The surface covered by the binder is a patch of helix and loop on an HTH (helix-turn-helix) domain-containing protein from Bacillota. Two stretches of the chain supply most of it, mixing hydrophobic side chains with polar and acidic ones.

Target sequence: MTKKFFSEQQQAQLKLNPYVKTVSAKAITYTDEFKEFFIDEYDKGKYPSEIFLDAGFDIEALGPARIRRASNRWRTAYKEHGLTGLEDARKHTSGRPLERELSIEEKY

The binder is a 117-residue nanobody, numbered sequentially along its chain rather than by an antibody scheme.

Starting sequence: QVQLVESGGGLVQPGGSLRLSCAASRSISSIRAMGWYRQAPGKERESVASHFSDVGNVYADSVKGRFTISRDNAKNTVYLQMNSLKPEDTAVYYCTTGGFFSSSGSWGQGTQVTVSS

Structure prediction before any mutation:
């Protein structure tokens, strides 16, 4: 993994994208909606970088390694657990009764 | 790559309106994020309005309530309706697909908007 850090300007710009949940100098998290969109587009044969670009991400700022890891993580989670494998664990504690399942992101 | 061509700029008095168009060279139906940014002389480019399919629109605070972004997938075109224009809106306006404020996105050549009495 290349240690590609986000500058303050990059972080500010990424925060404008509604598919971004959190971003810091070292890390970025995405909405469950984007993860589901990613899987749909990937299944249609699009490349991961193309999917991110079409969703409004600066793919040079993210870098190929970060995109590839997100792709692999979400595809694996989806194959193993379906859509619930993509969900953020916090969503399950919002007071709405949902069957709680351990997601791949929650494990890490 | 998509080619983008902006149009609709011009000279307008304060308080006036303009509608900018951004024609794309290919289908934009699968592109979730499209938007407008602007650059005034001697200033950095700034995001003005962004449209995210099935999510909504995001506007810079300086234009909120005055500008409206929309898109027509059948015409492969994105629009920016600019109302209540002010001198500080004077800039070259660019439309973009993909990554905002970066070299990784597609953007057009720009269209000049000048708001002056």

All structures here are predictions, and every effect on binding is computed from them, not measured. The starting nanobody, which the prediction cannot place reliably on the target, is the first running best.

Round 1 makes S30G+F52I, and predicted affinity falls. The substitutions loosen the CDR1 backbone and exchange a CDR2 aromatic ring for a branched aliphatic chain. Neither version docks convincingly, so no contact explains the difference, and the start is kept.

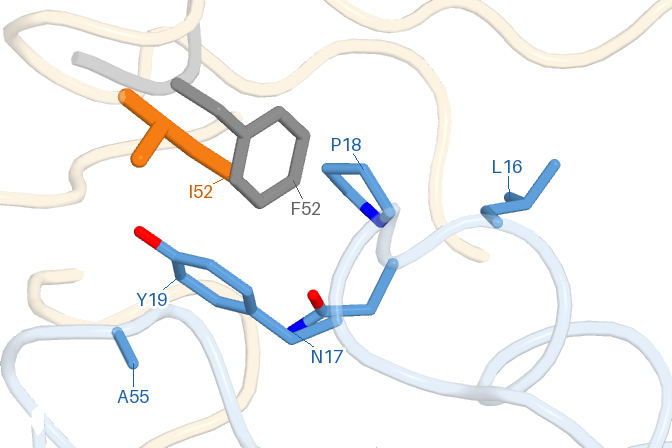
F52I near target Leu16, Asn17, Pro18 and Tyr19, with the old side chain gray, the new one orange and the target's residues blue. Only one of the repeated predictions is pictured each time, with dashes for its possible hydrogen bonds; the text follows the consensus of the predictions, so the two can differ.

Round 2 tries R32K+F52I, for a predicted loss. Lysine keeps the positive charge in CDR1 but lacks arginine's flat guanidinium group. The pose is still uncertain, and although F52I is common to both losses, it has not been tested alone.

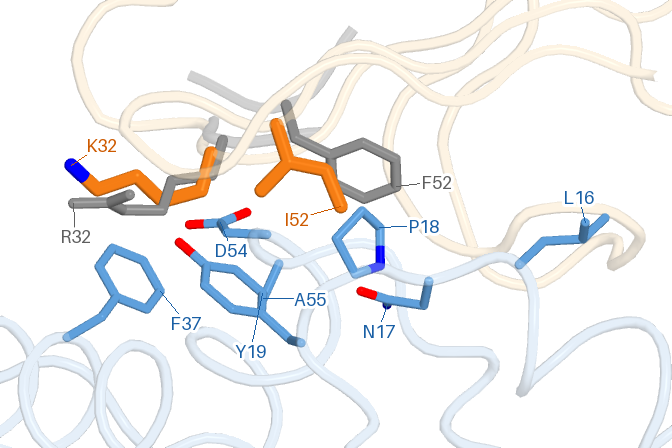
R32K and F52I with target Pro18, Tyr19, Phe37 and Asp54.

With F52A+G98D in round 3, computed binding goes down. The CDR2 ring shrinks to a methyl group and CDR3 acquires an acid. There is no dependable complex in which to trace the cause, and both are dropped.

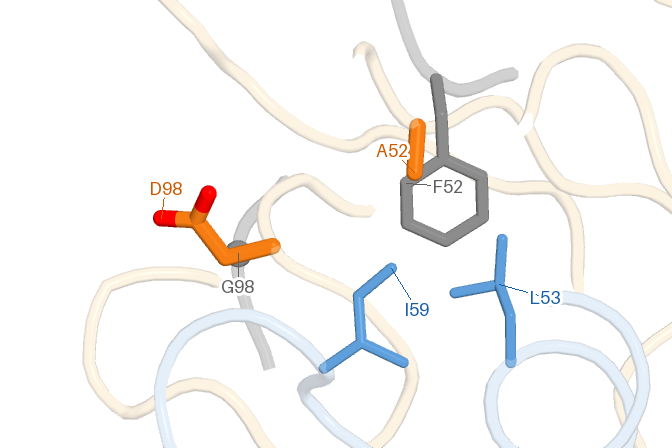
F52A and G98D near target Leu53 and Ile59, with the old binder laid onto the new pose.

In round 4, I31R+R32M+V55M+G98D is expected to hurt. It shifts a positive charge one place along CDR1, lengthens a CDR2 side chain and repeats the CDR3 aspartate. The nanobody remains unplaced, so the effects cannot be separated.

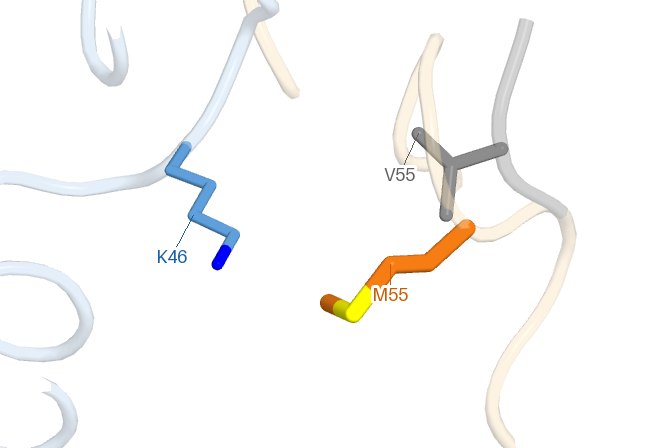
V55M near target Lys46, with the old binder laid onto the new pose.

Round 5 brings A33F+F52L, and the modelled interface deteriorates. CDR1 gains a ring while CDR2 loses one, again without a trustworthy pose. The starting sequence is still the running best.

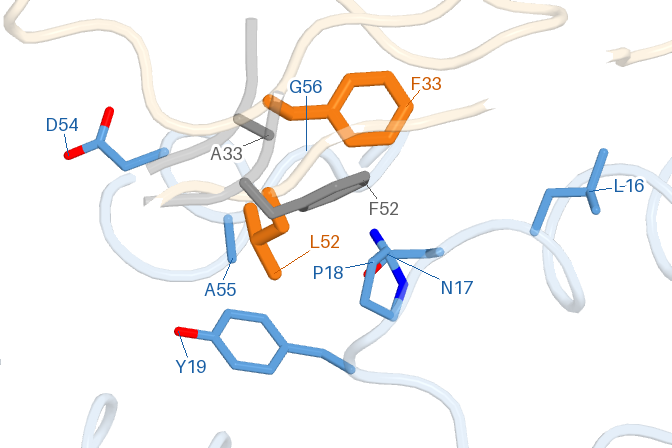
A33F and F52L with target Pro18, Tyr19, Asp54, Ala55 and Gly56.

Round 6 makes N57T+S104R, and predicted affinity rises. The nanobody now has a defined pose. Its new Arg104, in CDR3, lies against target Leu53 and Ile59 and forms a salt bridge with target Glu60, while Thr57 in CDR2 makes no lasting contact. Arginine plausibly suits this spot because its long stem can cover hydrophobic residues while its tip reaches an acid. That makes it the likelier contributor, though the substitutions arrive together. Both are carried forward.

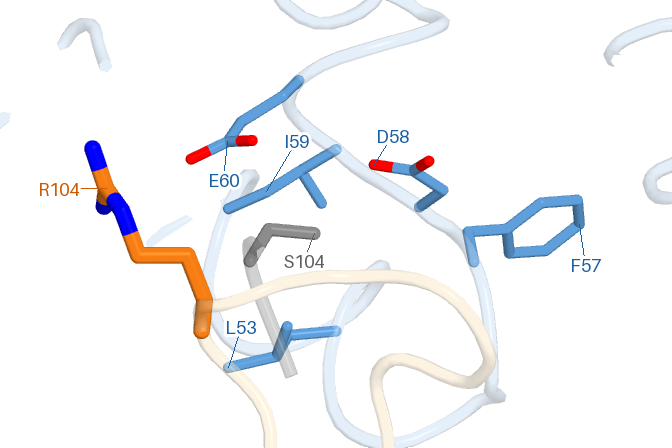
S104R with target Leu53, Phe57, Asp58, Ile59 and Glu60.

I31V+F101L+S102N+S103D, in round 7, gives a large predicted loss. In the running best, binder Ile31 grazes target Asp54, Phe101 rests on target Gln13 and Leu16, Ser102 sits against target Asp58, and Ser103 hydrogen-bonds to target Glu60. The variant has no reliable pose and is discarded. Putting aspartate where a hydroxyl meets a glutamate could create repulsion, but that is only one candidate cause.

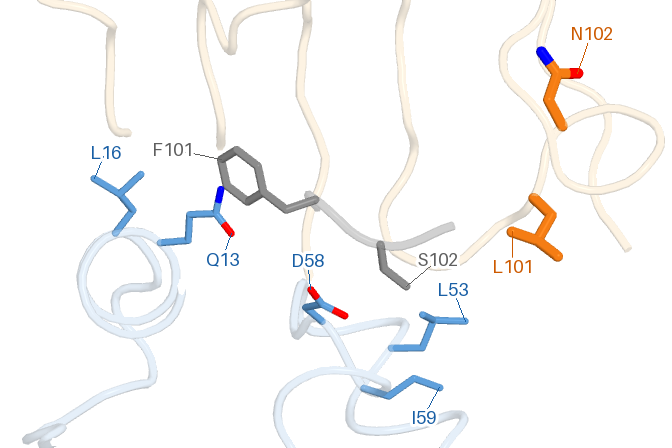
F101L and S102N near target Gln13, Leu16 and Asp58, with the variant laid onto the earlier design's pose.

Round 8 introduces A33V+F100G, and the modelled interface improves. Binder Ala33 had touched target Ala55 and made a backbone hydrogen bond with target Asp54. Valine gives up that bond but covers both Ala55 and Gly56, small residues that a compact hydrophobic group can approach closely. In CDR3, Phe100 had a backbone bond to target Gly56, whereas the glycine makes no steady contact.

The rest of the interface shifts too. Framework Ser47 gains a backbone hydrogen bond to target Gln13, binder Asp54 bonds to target Tyr19, and binder Val58 meets target Leu16. Meanwhile, binder Arg32 loses its backbone bond to target Asp54, and Val55 and Phe101 leave target Tyr19 and Gln13, respectively. The gain may reflect this reseating more than either side chain. The pair joins the running best.

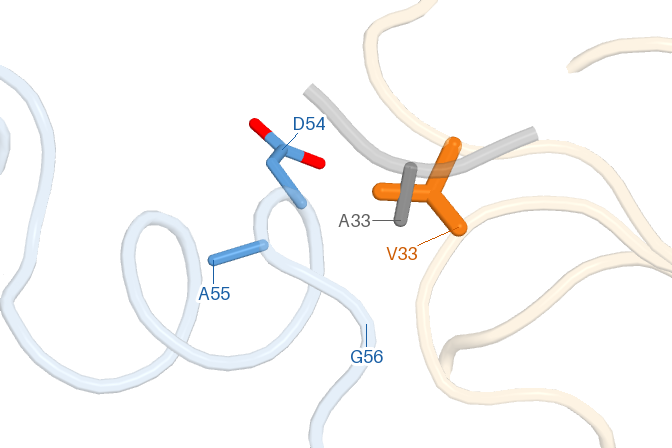
A33V with target Asp54, Ala55 and Gly56.

With D54G+V55L in round 9, computed binding goes down sharply. Binder Asp54 had both leaned on and hydrogen-bonded to target Tyr19, and glycine does neither. Position 55 moves from target Pro18 to Tyr19 as it becomes leucine, and the distant Arg104 loses a hydrogen bond it had been making to target Ser49. A more flexible CDR2 may unsettle the whole pose, and the pair is not kept.

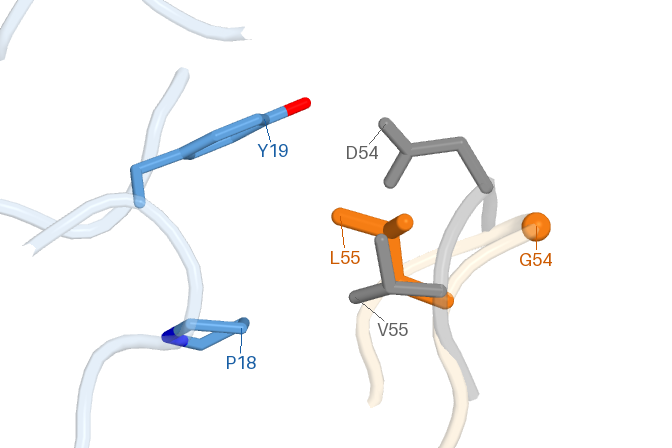
D54G and V55L with target Pro18 and Tyr19.

Round 10 tries G99P+R104K, and predicted affinity falls steeply. Binder Gly99 had made a backbone-to-backbone hydrogen bond with target Leu53, and Arg104 had reached target Ser49. The variant cannot be placed with confidence. Proline restricts the backbone and has no amide hydrogen, while lysine offers fewer hydrogen-bond donors than arginine, so either could be responsible. Neither is retained.

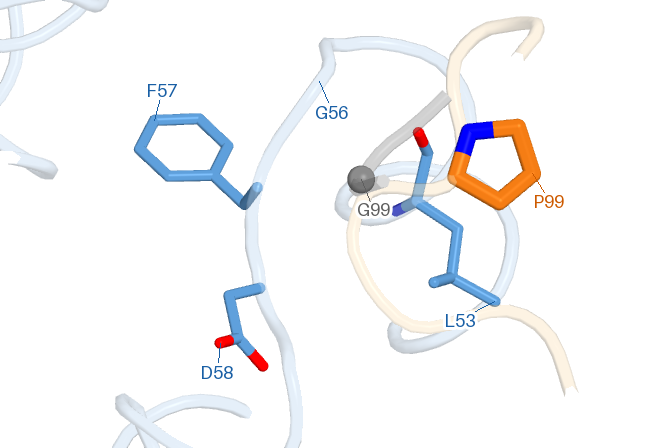
G99P with target Leu53, Gly56, Phe57 and Asp58.

Round 11 combines S53L+V55L+F101L+G105A, for a predicted gain. In CDR2, Leu55 spans target Pro18 and Tyr19, where valine reached only the proline, and the two rings make a natural seat for a longer aliphatic chain. In CDR3, Leu101 settles against target Gln13 and Asp58, whereas the phenylalanine had lost steady contact. Binder position 53 still has no regular partner, and position 105 still only brushes target Leu53.

Binder Arg32 and Arg104 also gain packing, on target Asp54 and Ile59 respectively, while binder Arg32 and Asp54 both lose hydrogen bonds to target Tyr19. Better packing seems to outweigh those bonds, though no single substitution can take the credit. V55L and F101L each appeared earlier in a losing set, so neither is harmful in every context. All four go into the running best.

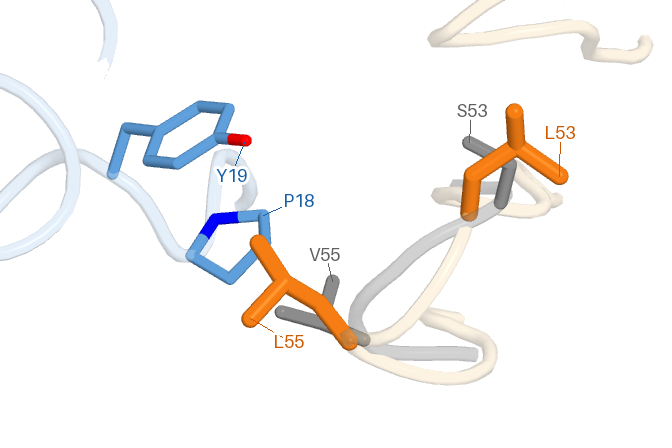
S53L and V55L with target Pro18 and Tyr19.

In round 12, V58L+Y59I+G98Q+L101I makes the modelled interface deteriorate badly. Binder Val58 had fitted against target Leu16 and Pro18, with Tyr59 just reaching Leu16 and Leu101 on target Gln13 and Asp58. Binder Gly98 had skimmed target Leu53, Asp54 and Gly56, where a glutamine may not have room. No clear pose survives to show which change matters, and the set is dropped.

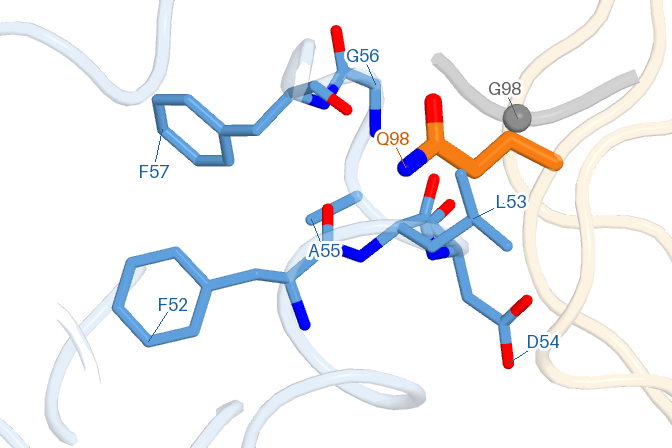
G98Q near target Leu53, Asp54, Ala55 and Gly56, with the variant laid onto the earlier design's pose.

Round 13 makes L55V+G99P+L101S+R104S, a heavy predicted loss. Binder Val55 still covers target Pro18 and Tyr19, but CDR3 comes largely undone. Pro99 trades the backbone bond with target Leu53 for packing on target Gly56 and Phe57. The serines at 101 and 104 make none of their predecessors' contacts with target Gln13, Asp58, Ser49 or Ile59. Binder Ser102 and Ser103 also lose their hydrogen bonds to target Glu60, and Arg32 leaves target Asp54. The CDR3 contacts appear to depend on one another, and the running best stands.

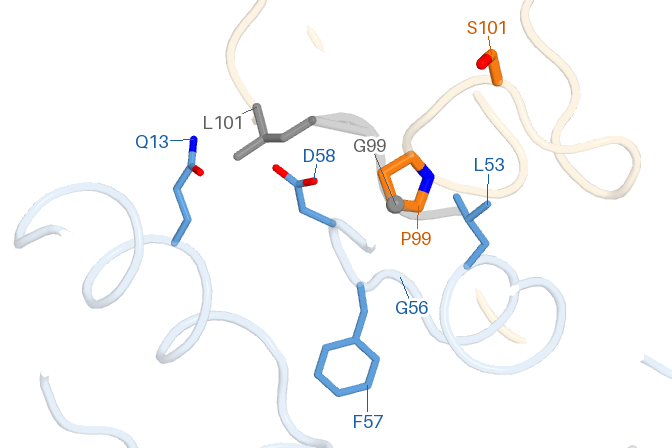
G99P and L101S with target Gln13, Leu53, Gly56, Phe57 and Asp58.

Y59D+A105F, in round 14, is expected to hurt considerably. Binder Asp59 brushes target Leu16 just as tyrosine did, while Phe105 loses alanine's light touch on target Leu53. More telling, binder Ser102 and Ser103 let go of target Glu60, and Arg104 loses its bond to target Ser49. A bulky ring next door may displace this stretch of CDR3, although the added acid could also contribute. The variant is set aside.

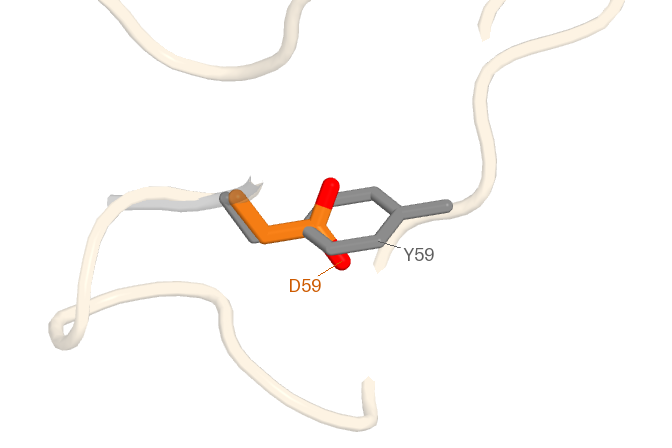
Y59D, with no target residue close enough to be drawn.

Round 15 tries V58I+G99T, and computed binding goes down a long way. The pose becomes uncertain, so neither the packing of binder position 58 on target Leu16 and Pro18 nor the bond from position 99 to target Leu53 can be confirmed. Threonine keeps its amide hydrogen, which suggests that any problem at 99 concerns space or backbone shape. Both substitutions are left behind.

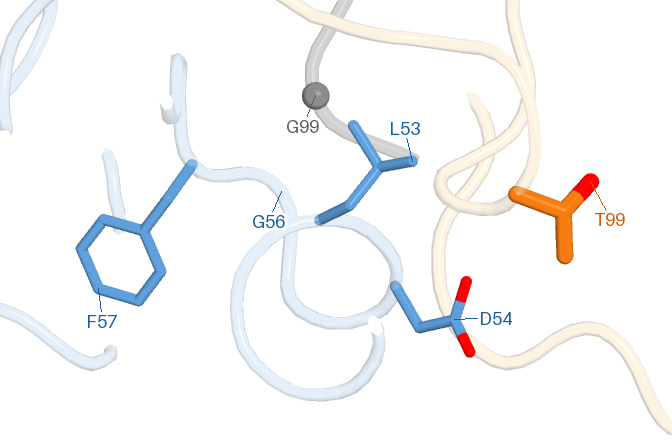
G99T near target Leu53, Asp54, Gly56 and Phe57, with the variant laid onto the earlier design's pose.

With L55P+G99N in round 16, predicted affinity falls markedly. The pair removes the binder leucine lying across target Pro18 and Tyr19 and the glycine bonded to target Leu53, leaving no dependable pose, and it is not kept. Proline, threonine and asparagine at 99 have now all accompanied large losses, consistent with a need for glycine, though always alongside other changes.

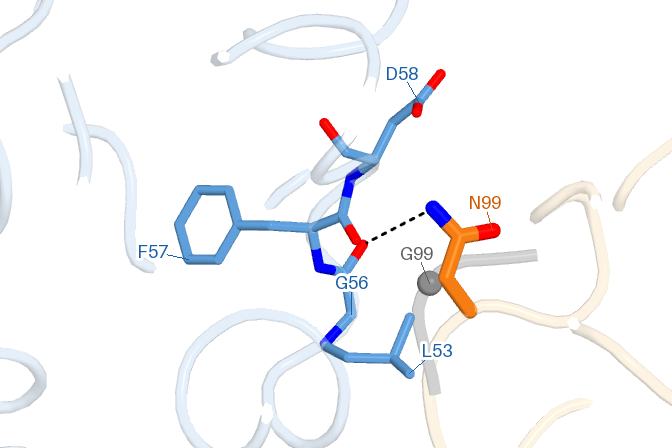
G99N with target Leu53, Gly56, Phe57 and Asp58.

In round 17, V33P+L55F+Y59R+G98E brings a large predicted loss. It alters the binder's packing against target Ala55, Gly56, Pro18 and Tyr19, along with its light contact with Leu16. It also puts a glutamate where Gly98 lay close to target Asp54, risking both crowding and repulsion. With no reliable pose, these remain guesses, and the running best is unchanged.

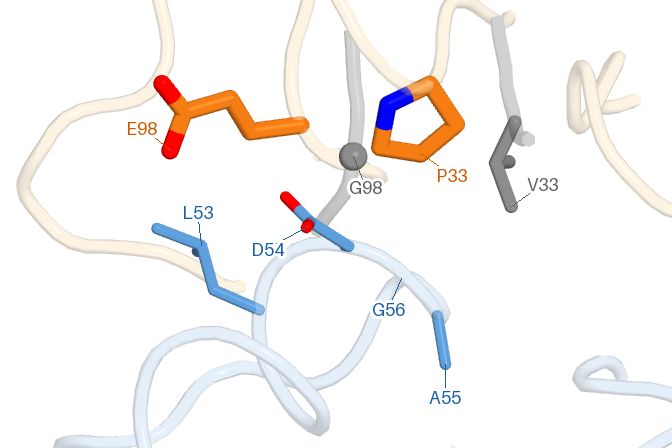
V33P and G98E with target Leu53, Asp54, Ala55 and Gly56.

Round 18 makes Y59W+S102N, and the modelled interface deteriorates severely. Binder Tyr59 had only grazed target Leu16, while Ser102 had hydrogen-bonded to target Glu60. Asparagine can also donate a hydrogen bond, but its longer reach may fit poorly here. Because the pose is lost and tryptophan adds bulk of its own, the cause stays open. The pair is dropped.

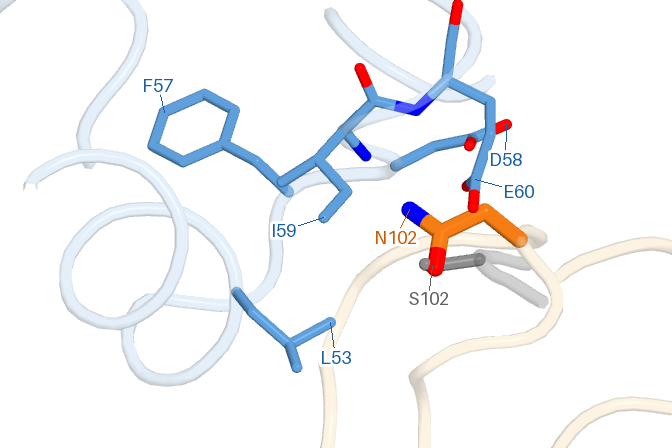
S102N near target Asp58, Ile59 and Glu60, with the variant laid onto the earlier design's pose.

The best design overall is the one from round 11, carrying A33V+S53L+V55L+N57T+F100G+F101L+S104R+G105A. Its predicted binding is far better than that of the start, and its modelled interface is a confident one.

Final sequence: QVQLVESGGGLVQPGGSLRLSCAASRSISSIRVMGWYRQAPGKERESVASHFLDLGTVYADSVKGRFTISRDNAKNTVYLQMNSLKPEDTAVYYCTTGGGLSSRASWGQGTQVTVSS

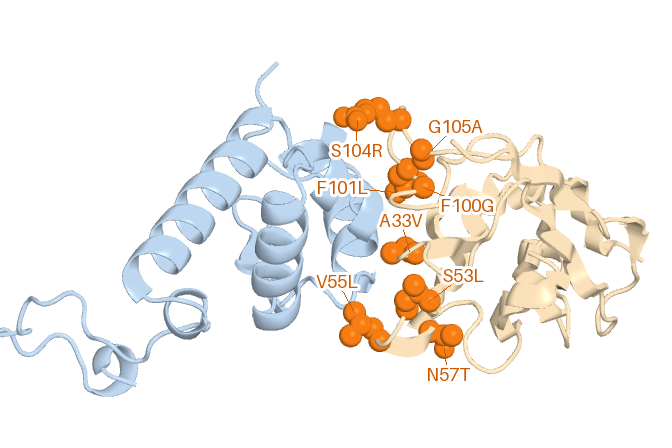
The whole final complex, with the target pale blue, the binder pale orange and the side chains that differ from the start as orange spheres.

For this target, the predictions favor hydrophobic cover on one side of the site and precisely placed hydrogen bonds on the other. The target's Leu16 to Tyr19 stretch takes aromatic and aliphatic side chains from CDR2: Phe52 against Asn17, Pro18 and Tyr19, Leu55 across Pro18 and Tyr19, and Val58 on Leu16 and Pro18. From CDR1, the long Arg32 lies along target Tyr19, Phe37 and Asp54, and the compact Val33 covers target Ala55 and Gly56. Framework Ser47 adds a backbone hydrogen bond to target Gln13.

In CDR3, the favored arrangement has glycine at 99 bonding to the backbone of target Leu53, leucine at 101 against target Gln13 and Asp58, and small hydroxyl side chains at 102 and 103 for target Glu60. Arginine at 104 both bonds to target Ser49 and packs on Ile59.

The predictions disfavor side chains at binder positions 98 and 99, new acids facing the target's acidic residues, a shorter residue at 104 and a bulky one at 105. Variants that replace binder Phe52, Asp54, Val58 or Tyr59 also score worse. Since every substitution was tested in combination, these are patterns across variants rather than isolated effects.